User: The target is a phage tail assembly protein from Desulfovibrionaceae, possibly a single domain of it: MAKNKRITTIELSEPITVGDKEVSQLTMRRCLVRDRIEAQRAAGPDATPGEVEVTLFGLLCDIPSEDLLDMPDGDYELLVEAYLFLKASPRQAPRQEGESQS

The starting binder is a nanobody: QVQLVESGGGLVQAGDSLRVSCAGSGFTFSNYAMGWFRQAPGKEREFVASILNPSITGYADSVRGRFTISRDNAESMMYLQMNSLKPEDTAVYYCAALSKSRGGGLEPEDYEYWGQGTQVTVSS

The predicted pose of the binder on its target:
């Protein structure tokens, strides 16, 4: 079963540098609980929530998290959007009321 | 009152290209994640591609590199360009929509609205 191979592609508005290469496209996989635990461990016990998040996205995109720090903030929001898209658990089949609670 | 209508299906030869379209009405298109699913006879409906916005897309492994999803929010249209078609791509292709506020989008159960489907048949 390859259910955990959900991947989405993010086209950056501006390239970032990863190693010696310019990268205009990132690929993000779905976050597992194991990834959250690893991100916290890798970021360290004193890491801020933002540092943990960037570390997590680095793991999910398979690139060094420090290379994400060079991206425009607007492109980082694309990573957040992709993360939320891949993360969602669709539990709602028996419920027919509106999806938005706000 | 939400409606999704697919078009552009047909019979093609292996190796050919085909573009299917989905027209949406009755909702603000840009507020919805859109997806393509397909169902071959005797099989369950499976994910093909998804698009949140022009910069964020997803593909099933079986179609990656051959299929391209796109959307035009101003015209309320979504497209699937299918290149290098194989007999295994033969299926009914469905357009689907899911409010972005819910999240999700890779399982059929995530999607709230569906089109009627368009048949794509790839002959060898």
């Amino acid at each position: 079963m390859a259910k955990n191979k959900r991947i989405t592609t993010i086209e950056l508005s501006e390239p970032i540098t990863v190693g010696d290469k310019e990268v205009s496209q990132l690929t993000m996989r779905r976050c597992l609980v194991r990834d959250r635990i690893e991100a916290q461990r890798a970021a360290g016990p004193d890491a801020t929530p933002g540092e943990v998040e960037v570390t997590l996205f680095g793991l999910l995109c398979d690139i060094p998290s420090e290379d994400l720090l060079d991206m425009p903030d607007g492109d980082y929001e694309l990573l957040v959007e992709a993360y939320l898209f891949l993360k969602a658990s669709p539990r709602q089949a028996p419920r027919q009321e509106g999806e938005s609670q706000s | 009152q939400v409606q999704l209508v697919e078009s552009g299906g047909g019979l093609v030869q292996a190796g050919d290209s085909l573009r299917v379209s989905c027209a949406g009405s009755g909702f603000t298109f840009s507020n919805y994640a859109m997806g393509w699913f397909r169902q071959a006879p005797g099989k369950e409906r499976e994910f093909v591609a998804s698009i949140l916005n022009p910069s964020i897309t997803g593909y099933a492994d079986s179609v990656r590199g051959r299929f391209t999803i796109s959307r035009d929010n101003a015209e309320s249209m979504m497209y699937l360009q299918m290149n290098s078609l194989k007999p295994e791509d033969t299926a009914v292709y469905y357009c689907a929509a899911l409010s972005k506020s819910r999240g999700g989008g890779l399982e059929p159960e995530d999607y709230e609205y569906w089109g009627q489907g368009t048949q794509v048949t790839v002959s060898s």

How does it sit on the target?

Advisor: Its CDR2 runs alongside a target strand, with binder S55 and T57 making backbone hydrogen bonds to target E11 and T9. Binder L52 and I56 rest against the target helix carrying L78, E81, A82 and F85, and binder N53 hydrogen bonds to E81. From CDR3, G104 bonds to the backbone of target F85, L106 lies against target R6 and F85, and R102 and D110 reach the loop beyond the helix.

Numbering is sequential along each chain, with no antibody scheme. All structures and outcomes here are computed predictions, and none has been measured.

User: What does G103L in CDR3 do?

Advisor: The design ranks worse than the start. Glycine only grazes target A88, and with leucine the binder cannot be placed reliably. The loop may need glycine's small size or backbone freedom here.

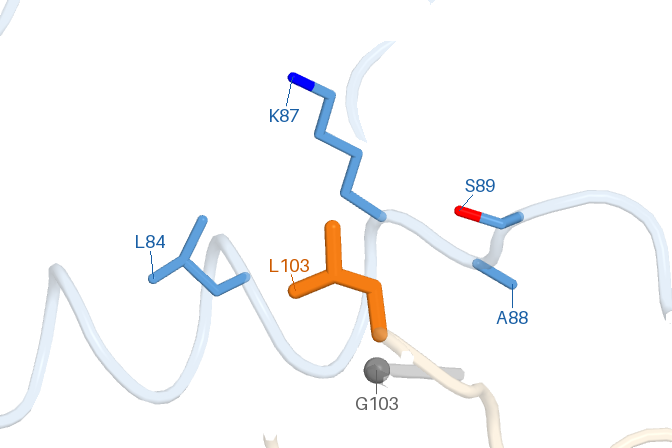
G103L near target L84, K87, A88 and S89, with the old side chain gray, the new one orange and target residues blue. The close-ups each come from a single predicted structure, whose polar contacts are dashed; some don't hold up in repeat predictions, and the text doesn't count them.

User: And S55W in CDR2?

Advisor: Predicted binding is about the same, so serine stays. Tryptophan keeps the backbone bond to target E11 and the contact with L78, and also leans against E11. This position probably contributes mainly through its backbone, which either residue supplies.

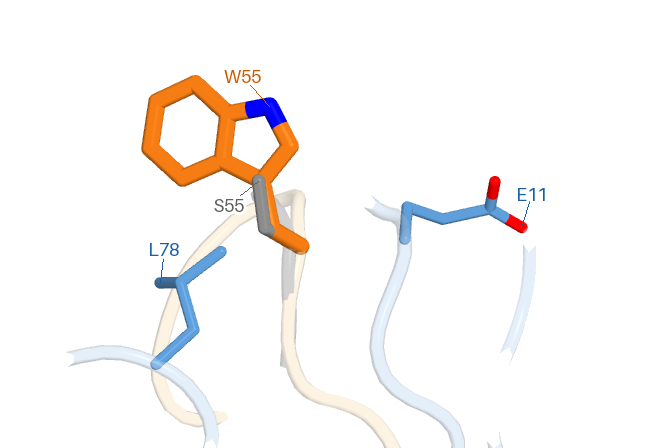
S55W beside target E11 and L78.

User: How does I56L fare?

Advisor: It comes out behind the start in the prediction. Isoleucine nestles against target L78, E81 and A82, whereas the leucine design finds no dependable placement. The two are equally large and both hydrophobic, which suggests that where the side chain branches matters.

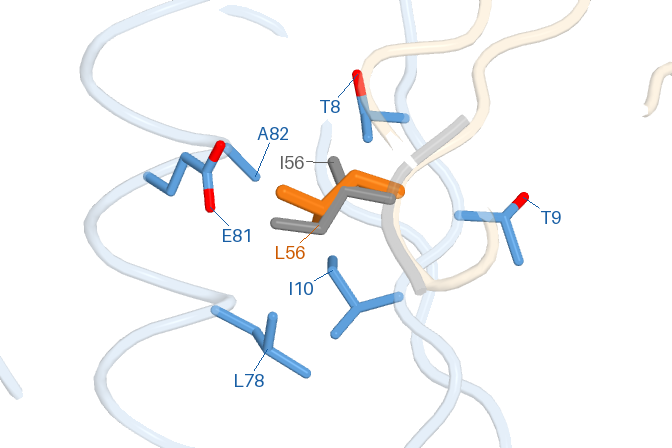
I56L among target T8, T9, I10, L78, E81 and A82.

User: What about S101N in CDR3?

Advisor: It is predicted to be harmless, but brings no gain and is not kept. Neither residue holds a lasting contact with the target. Binder R64 loses its contact with target I7, at no evident cost.

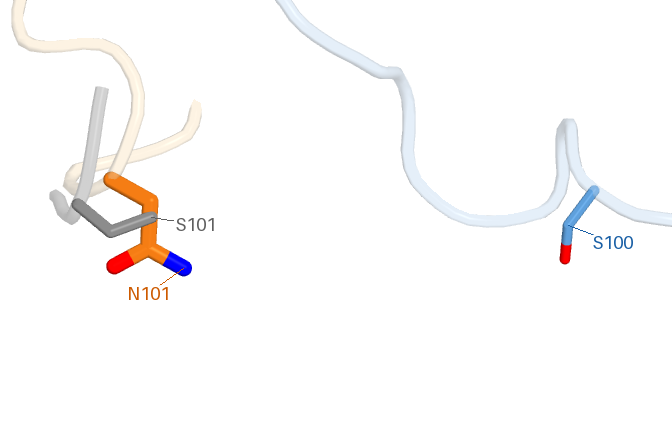
Binder substitution S101N with target S100.

User: And S101R at the same position?

Advisor: The ranking is again essentially unchanged. Arginine finds no stable partner either, and binder R64 again leaves target I7. Extra length and charge seem to offer little at a position that does not engage the target.

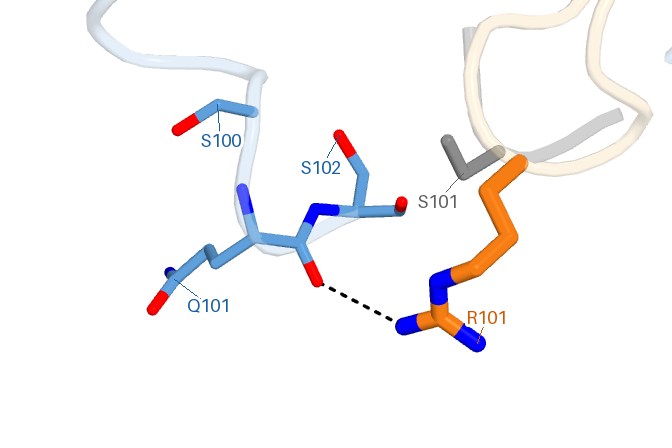
Binder substitution S101R with target S100, Q101 and S102.

User: What happens with G58S in CDR2?

Advisor: Predicted binding is stronger, making this the best design so far. Glycine only brushes target I7 and T8, while serine hydrogen bonds to T8 and the backbone of I7. A small polar residue plausibly secures the end of the strand pairing. Elsewhere, binder K100 gains a salt bridge to target E81, and binder R64 loses touch with I7. G58S is carried forward.

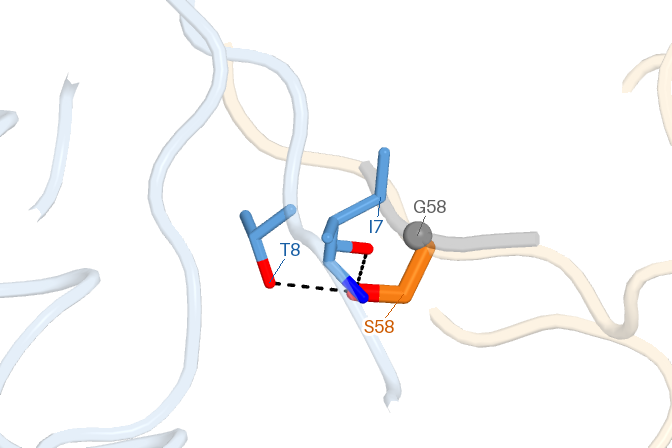
G58S beside target I7 and T8.

User: On that background, what does I56F do?

Advisor: It ranks far worse. In the best design so far, isoleucine fits between T8 and I10 of the target strand and L78, E81 and A82 of the helix. With phenylalanine, no convincing arrangement emerges. The ring is probably too bulky for that space, despite being hydrophobic.

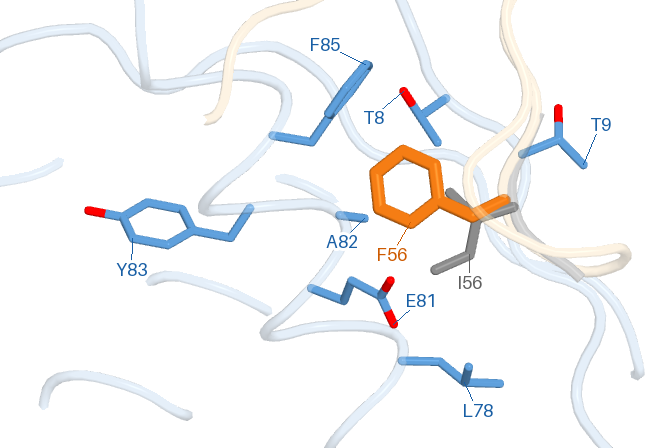
I56F laid onto the earlier design's pose, near target T8, L78, E81, A82 and F85.

User: How about E107D in CDR3?

Advisor: It comes out level in the prediction, so glutamate stays. The shorter aspartate forms a salt bridge with target R6, which glutamate only skims. Salt bridges can yield little net benefit because both charges give up contact with water, and that may apply here.

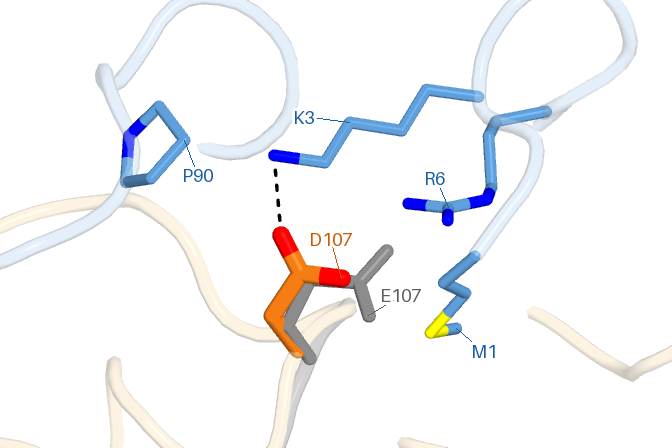
E107D with target M1, K3, R6 and P90.

User: What does R102I in CDR3 change?

Advisor: Predicted binding hardly moves, and arginine is retained. Arginine has only glancing contact with target A88, P90 and Q92 in the best design so far. Isoleucine makes a backbone hydrogen bond to target S89, but its side chain shows no packing of its own.

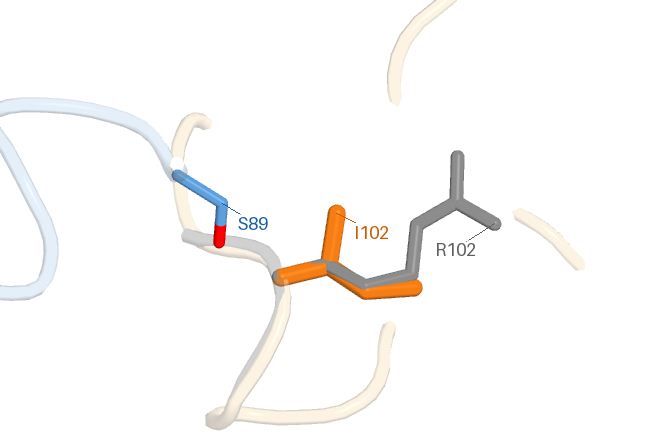
R102I near target S89, with the old binder laid onto the new pose.

User: And Y111H, further along CDR3?

Advisor: This design ranks about the same and is not adopted. Neither ring contacts the target consistently. The binder shifts and its K100 loses the salt bridge to target E81, suggesting that this bridge is not essential.

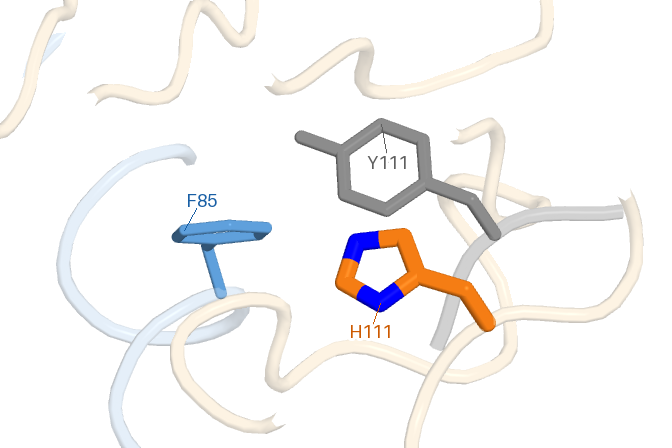
Y111H with target F85.

User: How does L106W in CDR3 do?

Advisor: It comes out ahead in the prediction and joins G58S in the best design so far. Leucine lies against target R6 and makes a backbone hydrogen bond to it. With tryptophan the binder repositions, and that bond gives way to packing across target R6, I7 and L86. The broad ring likely helps by covering more nonpolar surface.

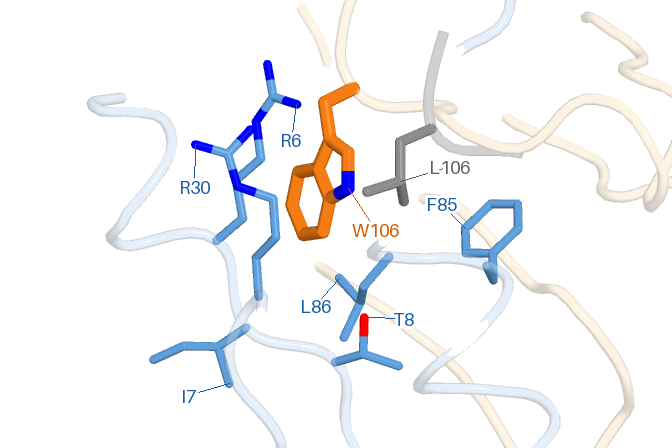
L106W among target R6, I7, T8, R30, F85 and L86.

User: With both in place, what about I56D?

Advisor: Predicted binding is far weaker. Isoleucine's contacts with target T8, I10, L78, E81 and A82 are replaced by an uncertain placement of the whole binder. Aspartate would put a negative charge into a largely nonpolar site next to acidic E81, a likely reason for the loss.

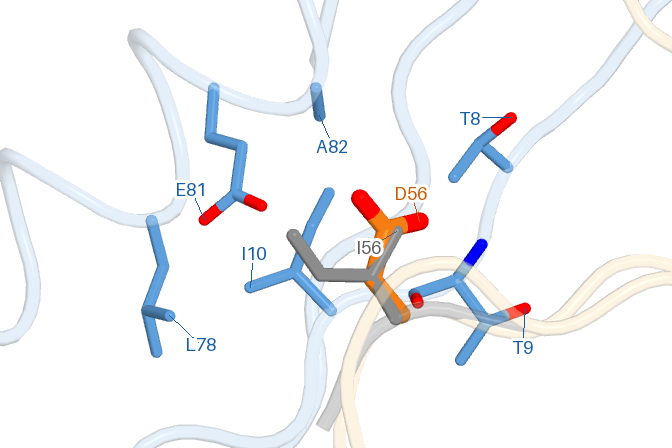
I56D laid onto the earlier design's pose, among target T8, I10, L78, E81 and A82.

User: And I56H?

Advisor: It ranks far worse too, so isoleucine stays. Where isoleucine bridges the target strand and helix, histidine yields no trustworthy complex. Together with leucine, phenylalanine and aspartate, this suggests a site that selects for both nonpolar character and isoleucine's particular shape.

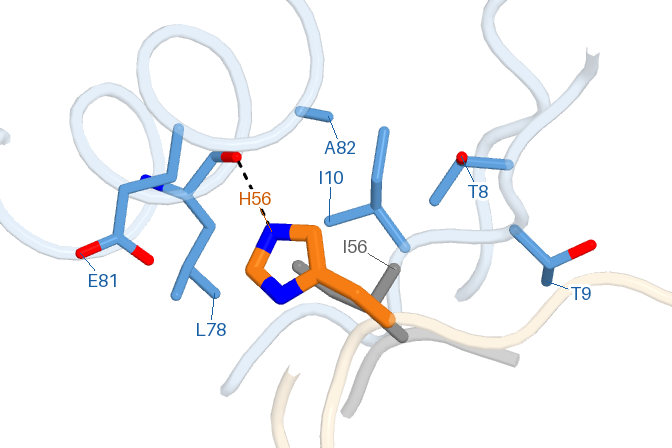
I56H among target T8, T9, I10, L78, E81 and A82.

User: What does Y111L do?

Advisor: It is predicted to be very harmful. Neither tyrosine nor leucine holds on to the target, yet the binder moves. Its L52 loses contact with target E81, and its E107 loses the salt bridge to target R6 present in the best design so far. The effect looks indirect, perhaps because a ring here supports the shape of CDR3.

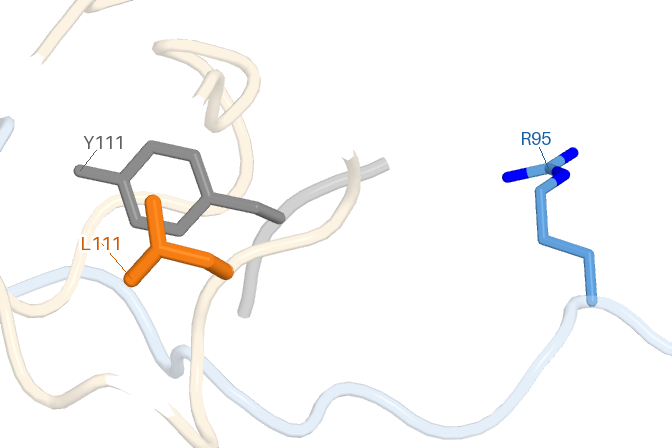
Y111L with target R95.

User: And Y111R?

Advisor: That design falls far behind in the prediction, and tyrosine is kept. Arginine has no persistent target contact either. As the binder shifts, its E46 hydrogen bonds to target N4 and its F47 meets target R6. Binder S58 rests against target T8 but loses its bond to the I7 backbone.

These exchanges do not clearly explain so large a drop. A need for a flat ring would fit all the variants here, although histidine's tolerance is seen only without L106W.

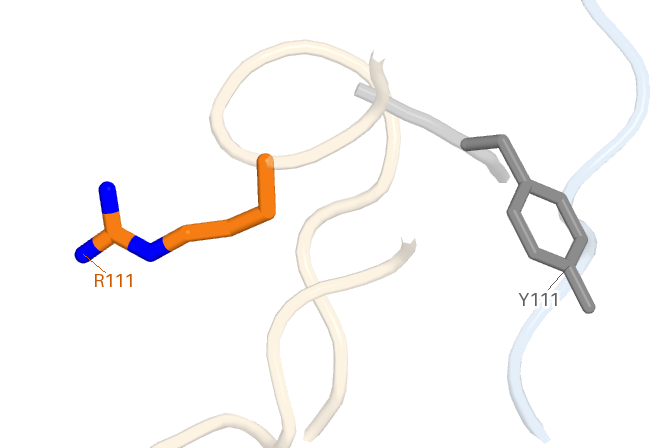
Y111R, with the old binder laid onto the new pose and no target residue close enough to draw.

User: What about G26T in CDR1?

Advisor: It makes no real difference to the ranking, so glycine stays. Neither residue engages the target steadily. The binder shifts and its E107 loses the bridge to target R6, so losing that bridge alone is unlikely to explain the Y111L result.

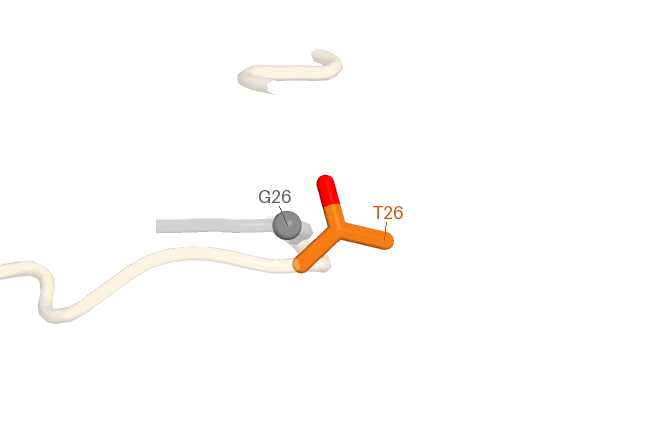
G26T, with the old binder laid onto the new pose and no target residue within drawing range.

User: How does N31Y, also in CDR1, compare?

Advisor: Predicted binding is similar, and asparagine remains. Tyrosine, like asparagine, finds no lasting target contact, so its larger surface apparently goes unused. The bridge from binder E107 to target R6 again disappears without a clear penalty.

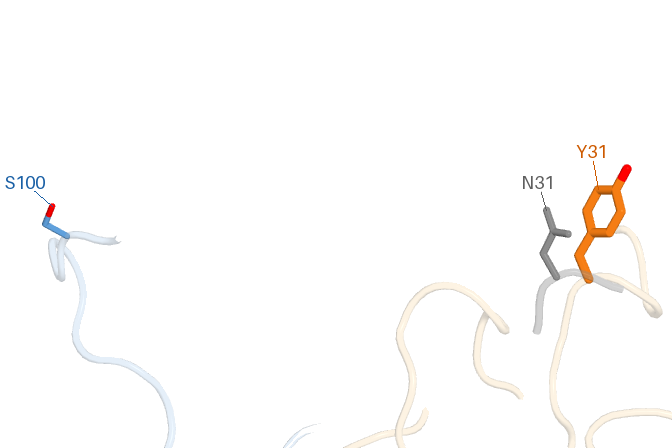
N31Y with target S100.

User: What happens with R102Y?

Advisor: It ranks better and becomes the best design so far. Binder R102 sits near target R95, placing like charges together, whereas tyrosine lies against target R91. The binder resettles, with its L98 also meeting R91, its G103 pairing backbones with target S89, and its D110 making a backbone hydrogen bond to R91.

Relief of repulsion may contribute, but isoleucine also removes the charge and brings no gain, albeit in an earlier design. That points to a role for the aromatic ring, which suits packing against arginine.

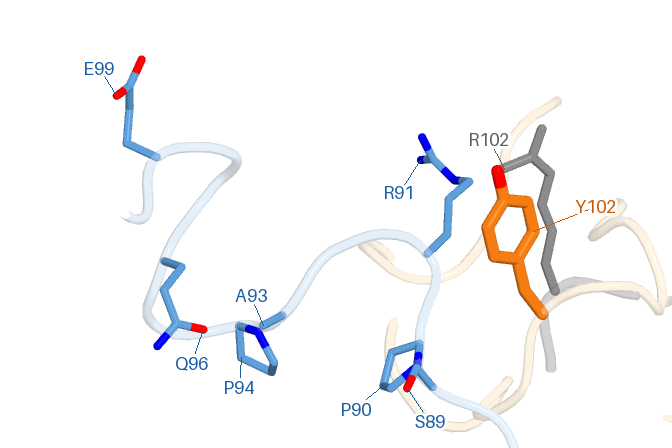
R102Y with target S89, P90, R91, A93 and P94.

User: Which design is best overall?

Advisor: The one combining G58S, R102Y and L106W: QVQLVESGGGLVQAGDSLRVSCAGSGFTFSNYAMGWFRQAPGKEREFVASILNPSITSYADSVRGRFTISRDNAESMMYLQMNSLKPEDTAVYYCAALSKSYGGGWEPEDYEYWGQGTQVTVSS

It ranks far better than the start, and its interface is predicted with confidence.

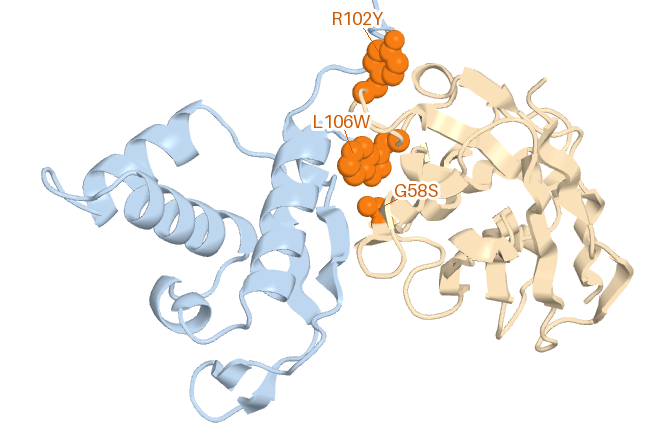
The whole final complex, with the target pale blue, the binder pale orange and side chains that differ from the start as orange spheres.

User: What does this target want from a binder?

Advisor: The predictions favor a CDR2 that pairs with the target strand through the backbones of binder positions 55 and 57, with a small hydrogen-bonding serine at 58. They favor isoleucine at binder 56, between that strand and the helix. Binder A33, L52 and N53 cover target E81 and F85 in the model, though no substitution tests them.

In CDR3, they favor aromatic side chains that reach the target: W106 against target M1, R6 and L86 in the final complex, and Y102 against target R91. Binder L98, D110, Y111 and E112 also gather around R91.

They disfavor reshaping, enlarging or charging binder position 56, replacing G103 with leucine, and exchanging the ring at 111 for leucine or arginine. Larger side chains at binder 26, 31, 55 and 101 offer no predicted benefit, and individual salt bridges appear to matter less than close packing and hydrogen bonds along the strand.